The target was a polyketide cyclase from Jiangellaceae.

Target sequence: MGPRRYVFGSRWRVAAPLDETWTFLTSPGQRWVDWWPSLETADVRRTAELVGSAARCTWRSPAGYRLTFGLTLTEVEPSRLVVLAADGDLTGTSTVLFAAEPEGTRLDIELRVTTTRAWMNAAGPVLGPLFRYGHRAVMRHGERGLRRVLAGSDVRDQRSAPGPSTVDDPGAPVKRENYC

Starting minibinder sequence: DNEERIEREVRIFKEIFLESLDENGDEERVARPYEEFIKENIEDPELYERLKKVIEEVVRERQ

This is the structural model for those sequences.
Amino acid sequence: MGPRRYVFGSRWRVAAPLDETWTFLTSPGQRWVDWWPSLETADVRRTAELVGSAARCTWRSPAGYRLTFGLTLTEVEPSRLVVLAADGDLTGTSTVLFAAEPEGTRLDIELRVTTTRAWMNAAGPVLGPLFRYGHRAVMRHGERGLRRVLAGSDVRDQRSAPGPSTVDDPGAPVKRENYC
Amino acid sequence: DNEERIEREVRIFKEIFLESLDENGDEERVARPYEEFIKENIEDPELYERLKKVIEEVVRERQ
């Protein structure tokens, strides 16, 4: 059974303005593992120009499987578009489009990949619902995590030490298991 | 707690498995990849046994 192609789309909305959202996500000090629960590890190497920056990431899907693949920034249009090349357990391309909205920022995220793991390829179309669920769950957790971290940081007039946040989703996977 | 988590995960798994059956229609053909998935990916022995039982029961009920 050969590799299977998947095209997944997700739309995130966050309350922060576009420029603040972009700056947060592209900041050298920002770590995705701090807010994206499904991301267990990320070994990141950044370039001054952003393009060529890479990370080797291990994800634990809420559906129960782990995927490890590299992500490399191949195109950057400030505050509008990034394109990432994926290589590893998933191989292909992801695009993220940023747009300003009256109440914040919209991110349109597309993932066009093939699977390279034998168990994923042997299953063919039969495990499609499992993979759709896993992708949906990972992305829902990412949106909630990003919303939380942006609400607790750059949009406030005064920076205070992070404390318990009432905007956290108590059932969200952004809890203690972000680093497991 | 742990039992509530397991019950939730079993329920979600069953819904996903039923969706695969609806899309593909052949119980034995669909069951095998799901059995292989849980063998490869589910580390908790209690959850594994529960999920294996779900596959077996759903297949039996549809025959």

All structures and outcomes here were computed rather than measured, and real binding may differ.

The first variant changed the binder's valine 10 to alanine and phenylalanine 37 to tyrosine. Val10, in helix 1, had no persistent target contact, while Phe37, in helix 2, lay against the target's Tyr65, Trp119 and Leu130. The new sequence was predicted to bind more tightly. Tyr37 kept those contacts and added a hydrogen bond to the backbone of target Ala63, and the binder shifted position. The added hydroxyl probably helped by anchoring the ring, although Ala10, still out of contact, may have contributed. This variant became the incumbent, the design on which further substitutions were made.

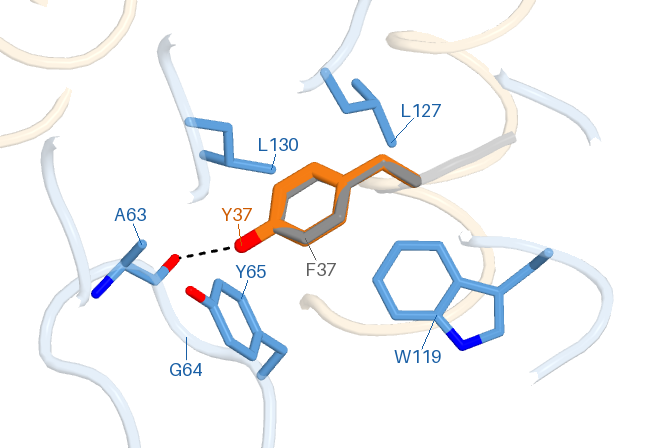
Phenylalanine 37 to tyrosine, with the old side chain gray, the new one orange, and target residues including Ala63, Tyr65, Trp119 and Leu130 blue. The close-ups each come from a single predicted structure, whose polar contacts are dashed; a bond that most other predictions lack is treated as absent in the text.

Next, tyrosine 37 to glutamate was paired with asparagine 41 to phenylalanine. Both old residues touched the target's Tyr65 and Trp119, with Tyr37 also reaching Ala63 and Leu130. Swapping in this pair was expected to leave a much weaker binder. No reliable placement on the target emerged, plausibly because a charge had replaced a ring in largely nonpolar surroundings. The incumbent stayed.

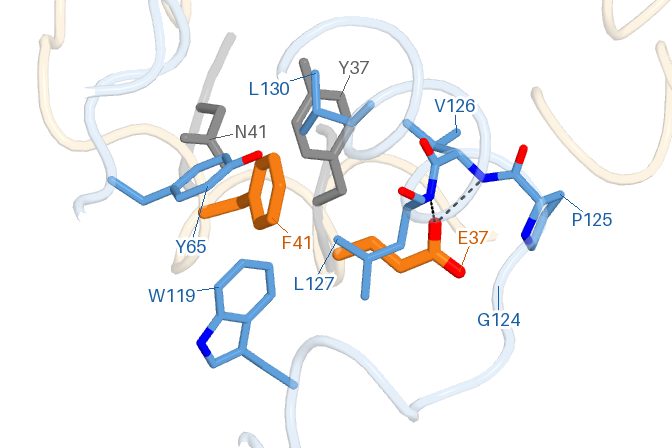
Tyrosine 37 to glutamate and asparagine 41 to phenylalanine, with target Tyr65, Trp119, Leu127 and Leu130.

Isoleucine 38 to leucine and lysine 53 to arginine altered positions in helices 2 and 3 that made no lasting contact with the target. Compared with the incumbent, they were predicted to enhance affinity. Neither new residue engaged the target, so the contacts did not explain the gain. Both were carried forward.

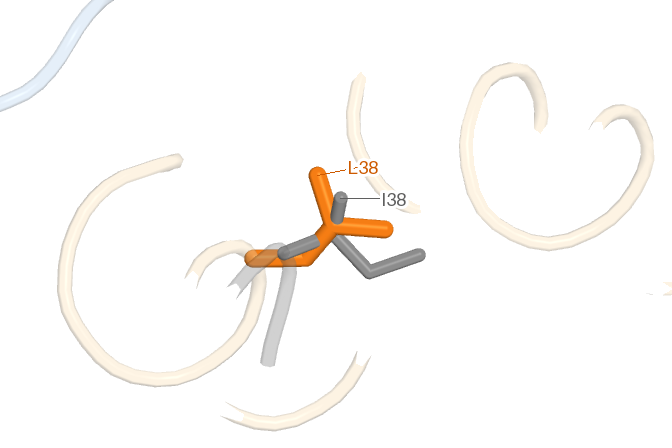
Isoleucine 38 to leucine, with no target residue near enough to be drawn.

Aspartate 1 to serine came with proline 33 to valine. The terminal Asp1 had no regular partner on the target, whereas Pro33, in helix 2, rested on target Ala123, Val126 and Leu127. The resulting complex was predicted to be tighter than the incumbent's. Val33 met the same residues, and Ser1 remained free. Valine may have steadied the helix by restoring the backbone amide hydrogen that proline lacks while keeping the contact nonpolar, but its effect was not isolated. Both substitutions joined the incumbent.

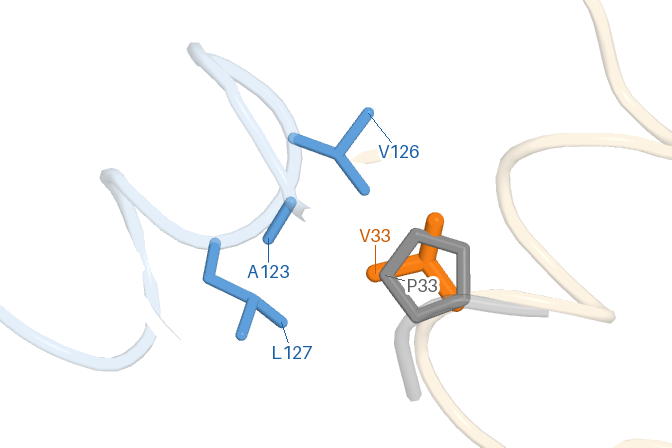
Proline 33 to valine, beside target Ala123, Val126 and Leu127.

The following variant changed valine 33 to aspartate and asparagine 41 to valine. Val33 covered the target's Ala123, Val126 and Leu127, and Asn41 its Tyr65 and Trp119. Under these substitutions the modelled interface became weaker, and neither was kept. Asp33 retained only target Val126, while Val41 added Gly64. The binder's Arg29 settled against target Val126, but its Tyr37 no longer packed against target Tyr65. A carboxylate probably suited the nonpolar patch poorly.

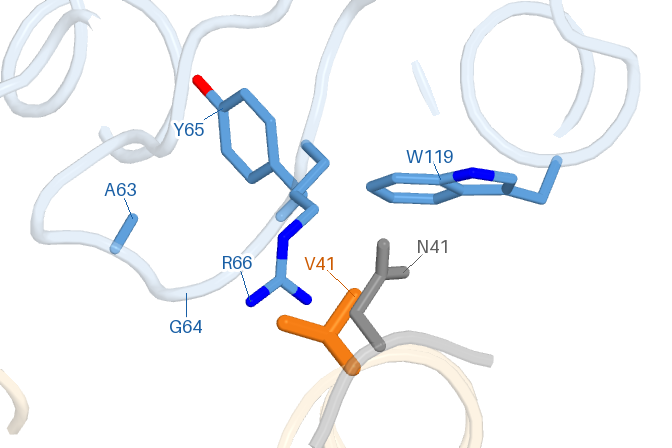
Asparagine 41 to valine, near target Gly64, Tyr65 and Trp119.

Arginine 29 to asparagine and glutamate 40 to lysine both lay in helix 2. Arg29 grazed target Ala122, Ala123, Gly124 and Val126, and Glu40 brushed Trp119. This sequence was predicted to bind with essentially unchanged tightness, and the incumbent remained. Asn29 skimmed only Val126, while Lys40 leaned on Trp119 but approached the target's positively charged Arg117. Binder Glu43 gained a salt bridge to target Arg60. Gains and penalties may have cancelled.

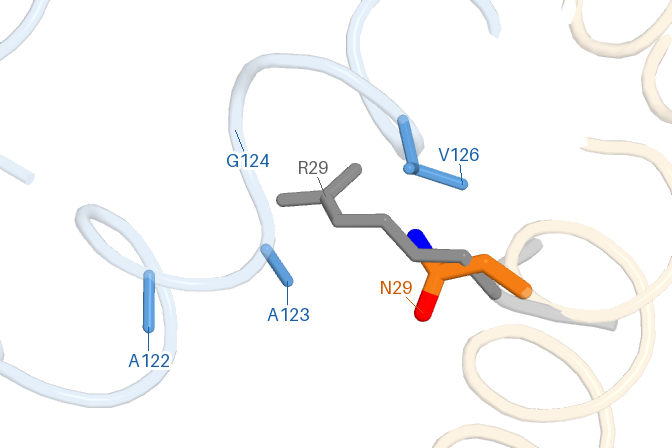
Arginine 29 to asparagine, with target Ala122, Ala123, Gly124 and Val126.

Serine 20 to tyrosine was combined with valine 30 to phenylalanine. Ser20, in helix 1, hydrogen-bonded to the backbone of target Val126 and touched Pro129, while Val30 met Val126 from helix 2. The exchange was expected to make a far weaker binder and was discarded. The binding position became uncertain, suggesting that the rings could not fit where small side chains had approached the target closely.

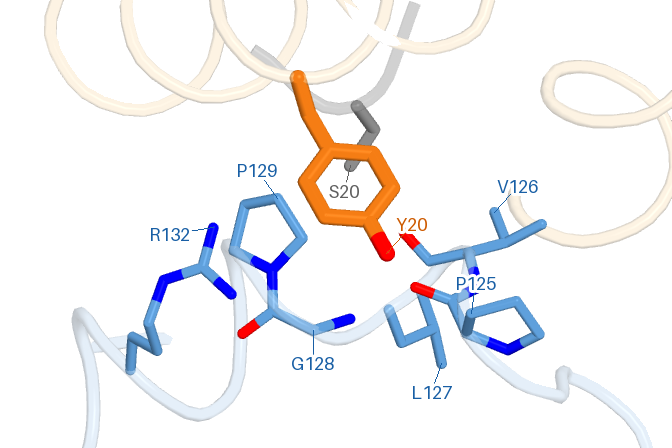
Serine 20 to tyrosine, overlaid on the incumbent's pose, with target residues including Val126 and Pro129.

Another variant changed isoleucine 16 to tryptophan and asparagine 24 to valine. Ile16, in helix 1, nestled against target Pro129, Leu130 and Tyr133, and the loop residue Asn24 touched target Val126. Relative to the incumbent, the pair was predicted to reduce affinity and was not retained. Both positions kept their partners, and Trp16 also reached target Ala63. Elsewhere, binder Arg29 gained contact with target Val126, and binder Glu23 lost it with Pro129. The bulky indole may have disturbed the neighbouring fit despite its longer reach.

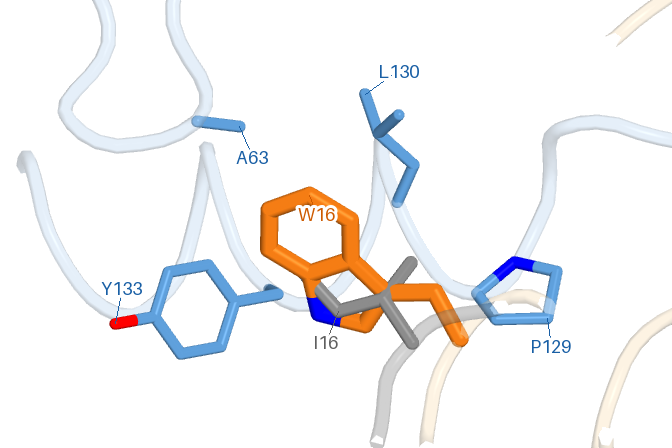
Isoleucine 16 to tryptophan, among target Ala63, Pro129, Leu130 and Tyr133.

Glutamate 19 to aspartate accompanied tyrosine 34 to glutamate. Glu19, in helix 1, lay along target Pro129 and formed a salt bridge with Arg132, while Tyr34, in helix 2, covered target Val126 and Leu127. The computed complex was much looser than that of the incumbent, which was retained. The new contacts could not be assigned reliably. Placing a charge against aliphatic side chains was a likely cost, and the shorter aspartate may also have reached Arg132 less easily.

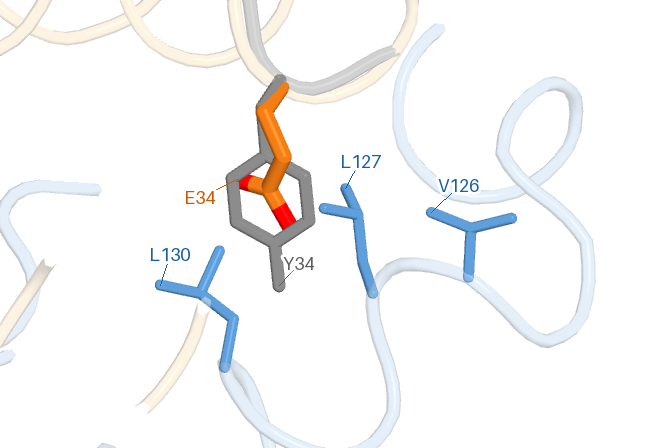
Tyrosine 34 to glutamate, overlaid on the incumbent's pose, with target Val126, Leu127 and Leu130.

Glutamate 19 to lysine and serine 20 to methionine replaced the residues bonded to the target's Arg132 and Val126 backbone, respectively, both of which also touched Pro129. With these substitutions the predicted interface became far weaker, and they were dropped. The model gave no dependable arrangement of the partners. Lysine could have repelled Arg132, and methionine lacked serine's hydroxyl, so either might have been responsible.

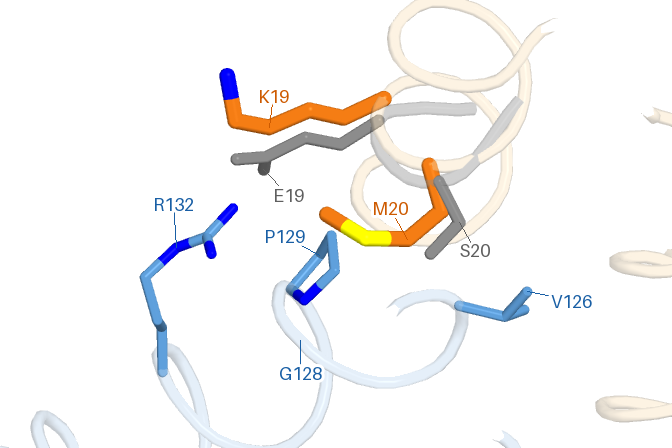
Glutamate 19 to lysine and serine 20 to methionine, overlaid on the incumbent's pose, with target Val126, Pro129 and Arg132.

Tyrosine 34 to leucine was then tried with tyrosine 37 to isoleucine. Tyr34 contacted target Val126 and Leu127. In the incumbent, Tyr37 hydrogen-bonded to the target backbone at Ala63 and Tyr65 and sat among Tyr65, Trp119, Leu127 and Leu130. This sequence was predicted to bind much more loosely and was set aside. Its position on the target was unresolved, suggesting that hydrophobicity alone could not replace the shape and hydrogen bonding of the tyrosines.

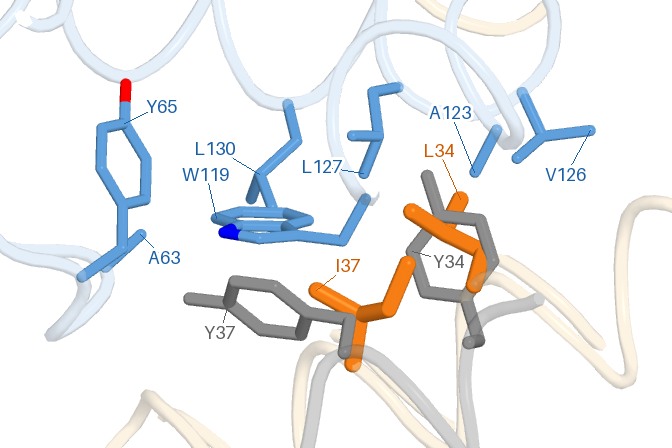
Tyrosine 34 to leucine and tyrosine 37 to isoleucine, with target Tyr65, Trp119, Val126 and Leu127.

The next substitutions were glutamate 23 to tryptophan and valine 33 to tryptophan. Glu23, in helix 1, touched target Pro129 and paired with Arg132, while Val33 faced target Ala123, Val126 and Leu127. Introducing them was expected to give a much weaker binder, so the incumbent stood. No trustworthy bound structure resulted. Loss of the salt bridge and crowding at position 33 were both plausible causes.

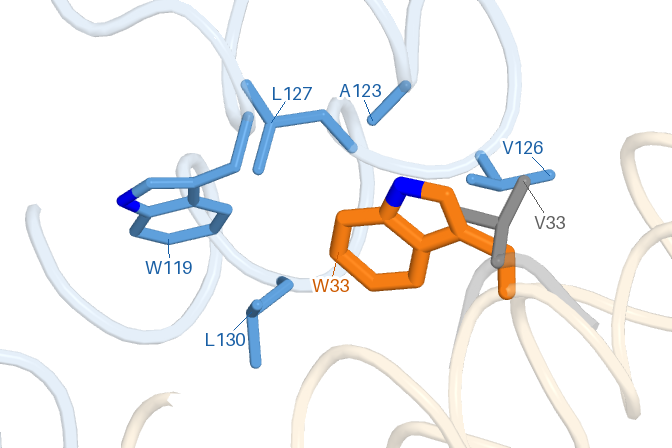
Valine 33 to tryptophan, with target residues including Ala123, Val126 and Leu127.

Serine 20 to glutamate and valine 30 to isoleucine changed residues that met target Val126 through a hydrogen bond and through packing, respectively. Against the incumbent, they were predicted to reduce affinity greatly and were rejected. The binder could not be positioned with confidence. Isoleucine was the milder change, making a long, charged glutamate beside the target backbone the likelier difficulty.

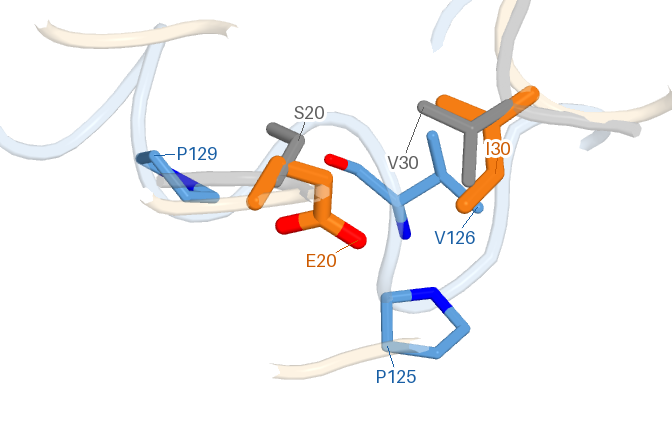
Serine 20 to glutamate and valine 30 to isoleucine, overlaid on the incumbent's pose, with target Pro125, Val126 and Pro129.

Serine 20 to glutamate was also paired with isoleucine 16 to valine. Ser20 held the target's Val126 backbone, and Ile16 met its Pro129, Leu130 and Tyr133. The modelled complex was far looser than the incumbent's, and the variant was not kept. Its geometry was uncertain, as with every larger residue tried at position 20. This pointed to a need for serine's size or hydroxyl, although serine was never replaced alone.

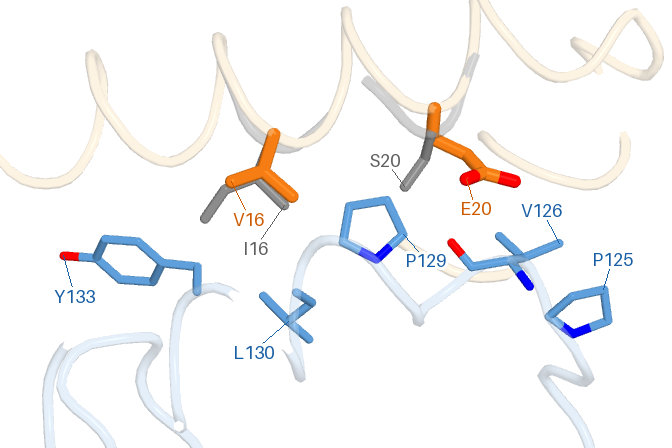
Isoleucine 16 to valine and serine 20 to glutamate, overlaid on the incumbent's pose, with target Val126, Pro129, Leu130 and Tyr133.

Arginine 29 to lysine came with asparagine 41 to aspartate. Arg29 had only glancing contacts around target Val126, while Asn41 lay against target Tyr65 and Trp119. Under this pair the computed interface became much weaker, leaving the incumbent in place. Lys29 still grazed Val126, and Asp41 kept its neighbours and added a salt bridge to target Arg117. These contacts did not explain the loss, though stripping water from a carboxylate beside aromatic rings may have been costly.

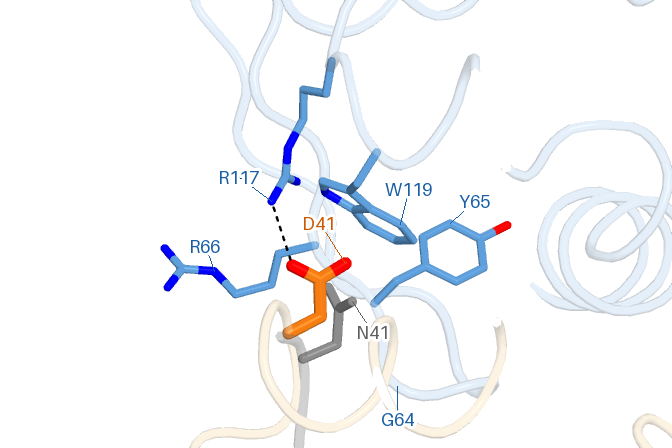
Asparagine 41 to aspartate, near target Tyr65, Arg117 and Trp119.

Valine 33 to leucine was combined with asparagine 41 to tryptophan. Val33 touched target Ala123, Val126 and Leu127, and Asn41 touched target Tyr65 and Trp119. The sequence containing both was predicted to bind far more loosely and was discarded. Trp41 additionally reached target Arg66 and Arg117, but Leu33 lost target Leu127, and binder Glu23 lost target Pro129. The larger side chains may have kept the helices from seating fully.

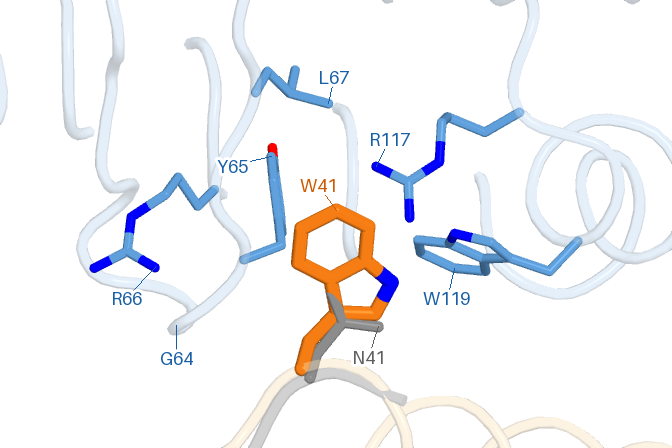
Asparagine 41 to tryptophan, near target Tyr65, Arg66, Arg117 and Trp119.

A further variant changed glutamate 23 to isoleucine and tyrosine 37 to methionine. Glu23 engaged target Pro129 and Arg132, while Tyr37 linked the target's Ala63 and Tyr65 to its Trp119, Leu127 and Leu130. Swapping these in was expected to leave a far weaker binder, and neither was adopted. Ile23 kept Pro129 without the salt bridge, and Met37 kept only Trp119 and Leu130. The missing polar bonds and reduced packing probably both mattered.

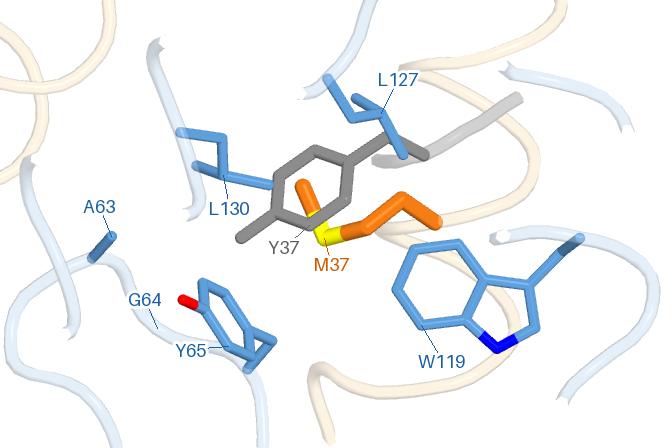
Tyrosine 37 to methionine, with target Ala63, Tyr65, Trp119 and Leu130.

Isoleucine 12 to threonine accompanied tyrosine 37 to leucine. Ile12, in helix 1, rested on target Tyr133, and Tyr37 held the target's Ala63 and Tyr65 backbone and the adjoining nonpolar side chains. Compared with the incumbent, the pair was predicted to lower affinity and was not kept. Thr12 still met Tyr133. Leu37 retained target Trp119, Leu127 and Leu130 but lost the hydrogen bonds and the Tyr65 contact, so leucine seemed to supply only part of tyrosine's function.

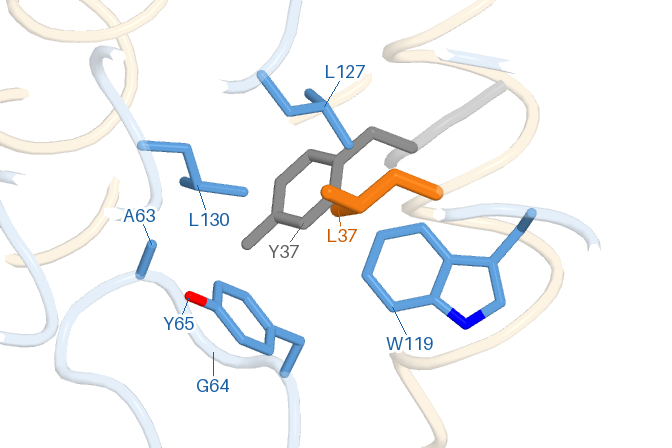
Tyrosine 37 to leucine, with target Ala63, Tyr65, Trp119, Leu127 and Leu130.

The best design overall was therefore the fourth variant, predicted to bind far more tightly than the starting design. It carried aspartate 1 to serine, valine 10 to alanine, proline 33 to valine, phenylalanine 37 to tyrosine, isoleucine 38 to leucine and lysine 53 to arginine.

Final sequence: SNEERIEREARIFKEIFLESLDENGDEERVARVYEEYLKENIEDPELYERLKRVIEEVVRERQ

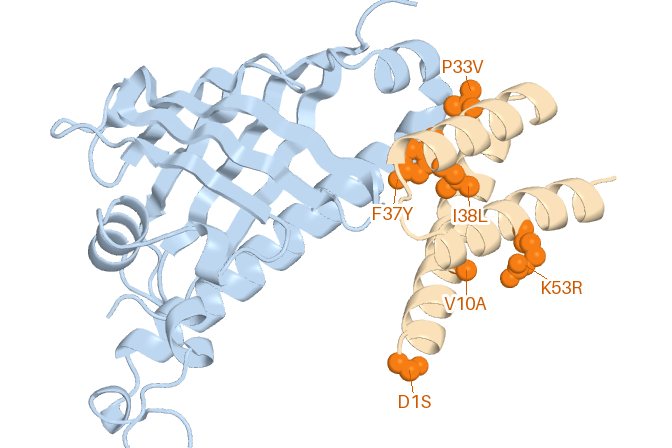
The final complex, with the target pale blue, the binder pale orange, and side chains that differ from the start as orange spheres.

The predictions favored a binder whose first two helices covered the target's nonpolar surface from Trp119 to Tyr133. In helix 1, this meant aliphatic Ile12 and Ile16 against target Tyr133, a small hydrogen-bonding Ser20 at the target's Val126 backbone, and acidic Glu19 and Glu23 beside target Arg132. In helix 2, it meant compact Val30 and Val33 and aromatic Tyr34 around target Val126, with a neutral Asn41 against target Tyr65 and Trp119. Tyrosine was preferred at position 37, where it combined ring packing with hydrogen bonds to the target backbone. From the binder's loops, Asn24 touched target Val126 and Glu43 paired with target Arg66.

Because substitutions came in pairs, these individual preferences remained inferences. The predictions argued against enlarging positions 20, 30 and 33, placing acidic residues at 33, 34, 37 or 41, and giving up either of the tyrosines or the salt bridges to Arg132. Extra contacts from a tryptophan or a new salt bridge were no assurance of tighter predicted binding.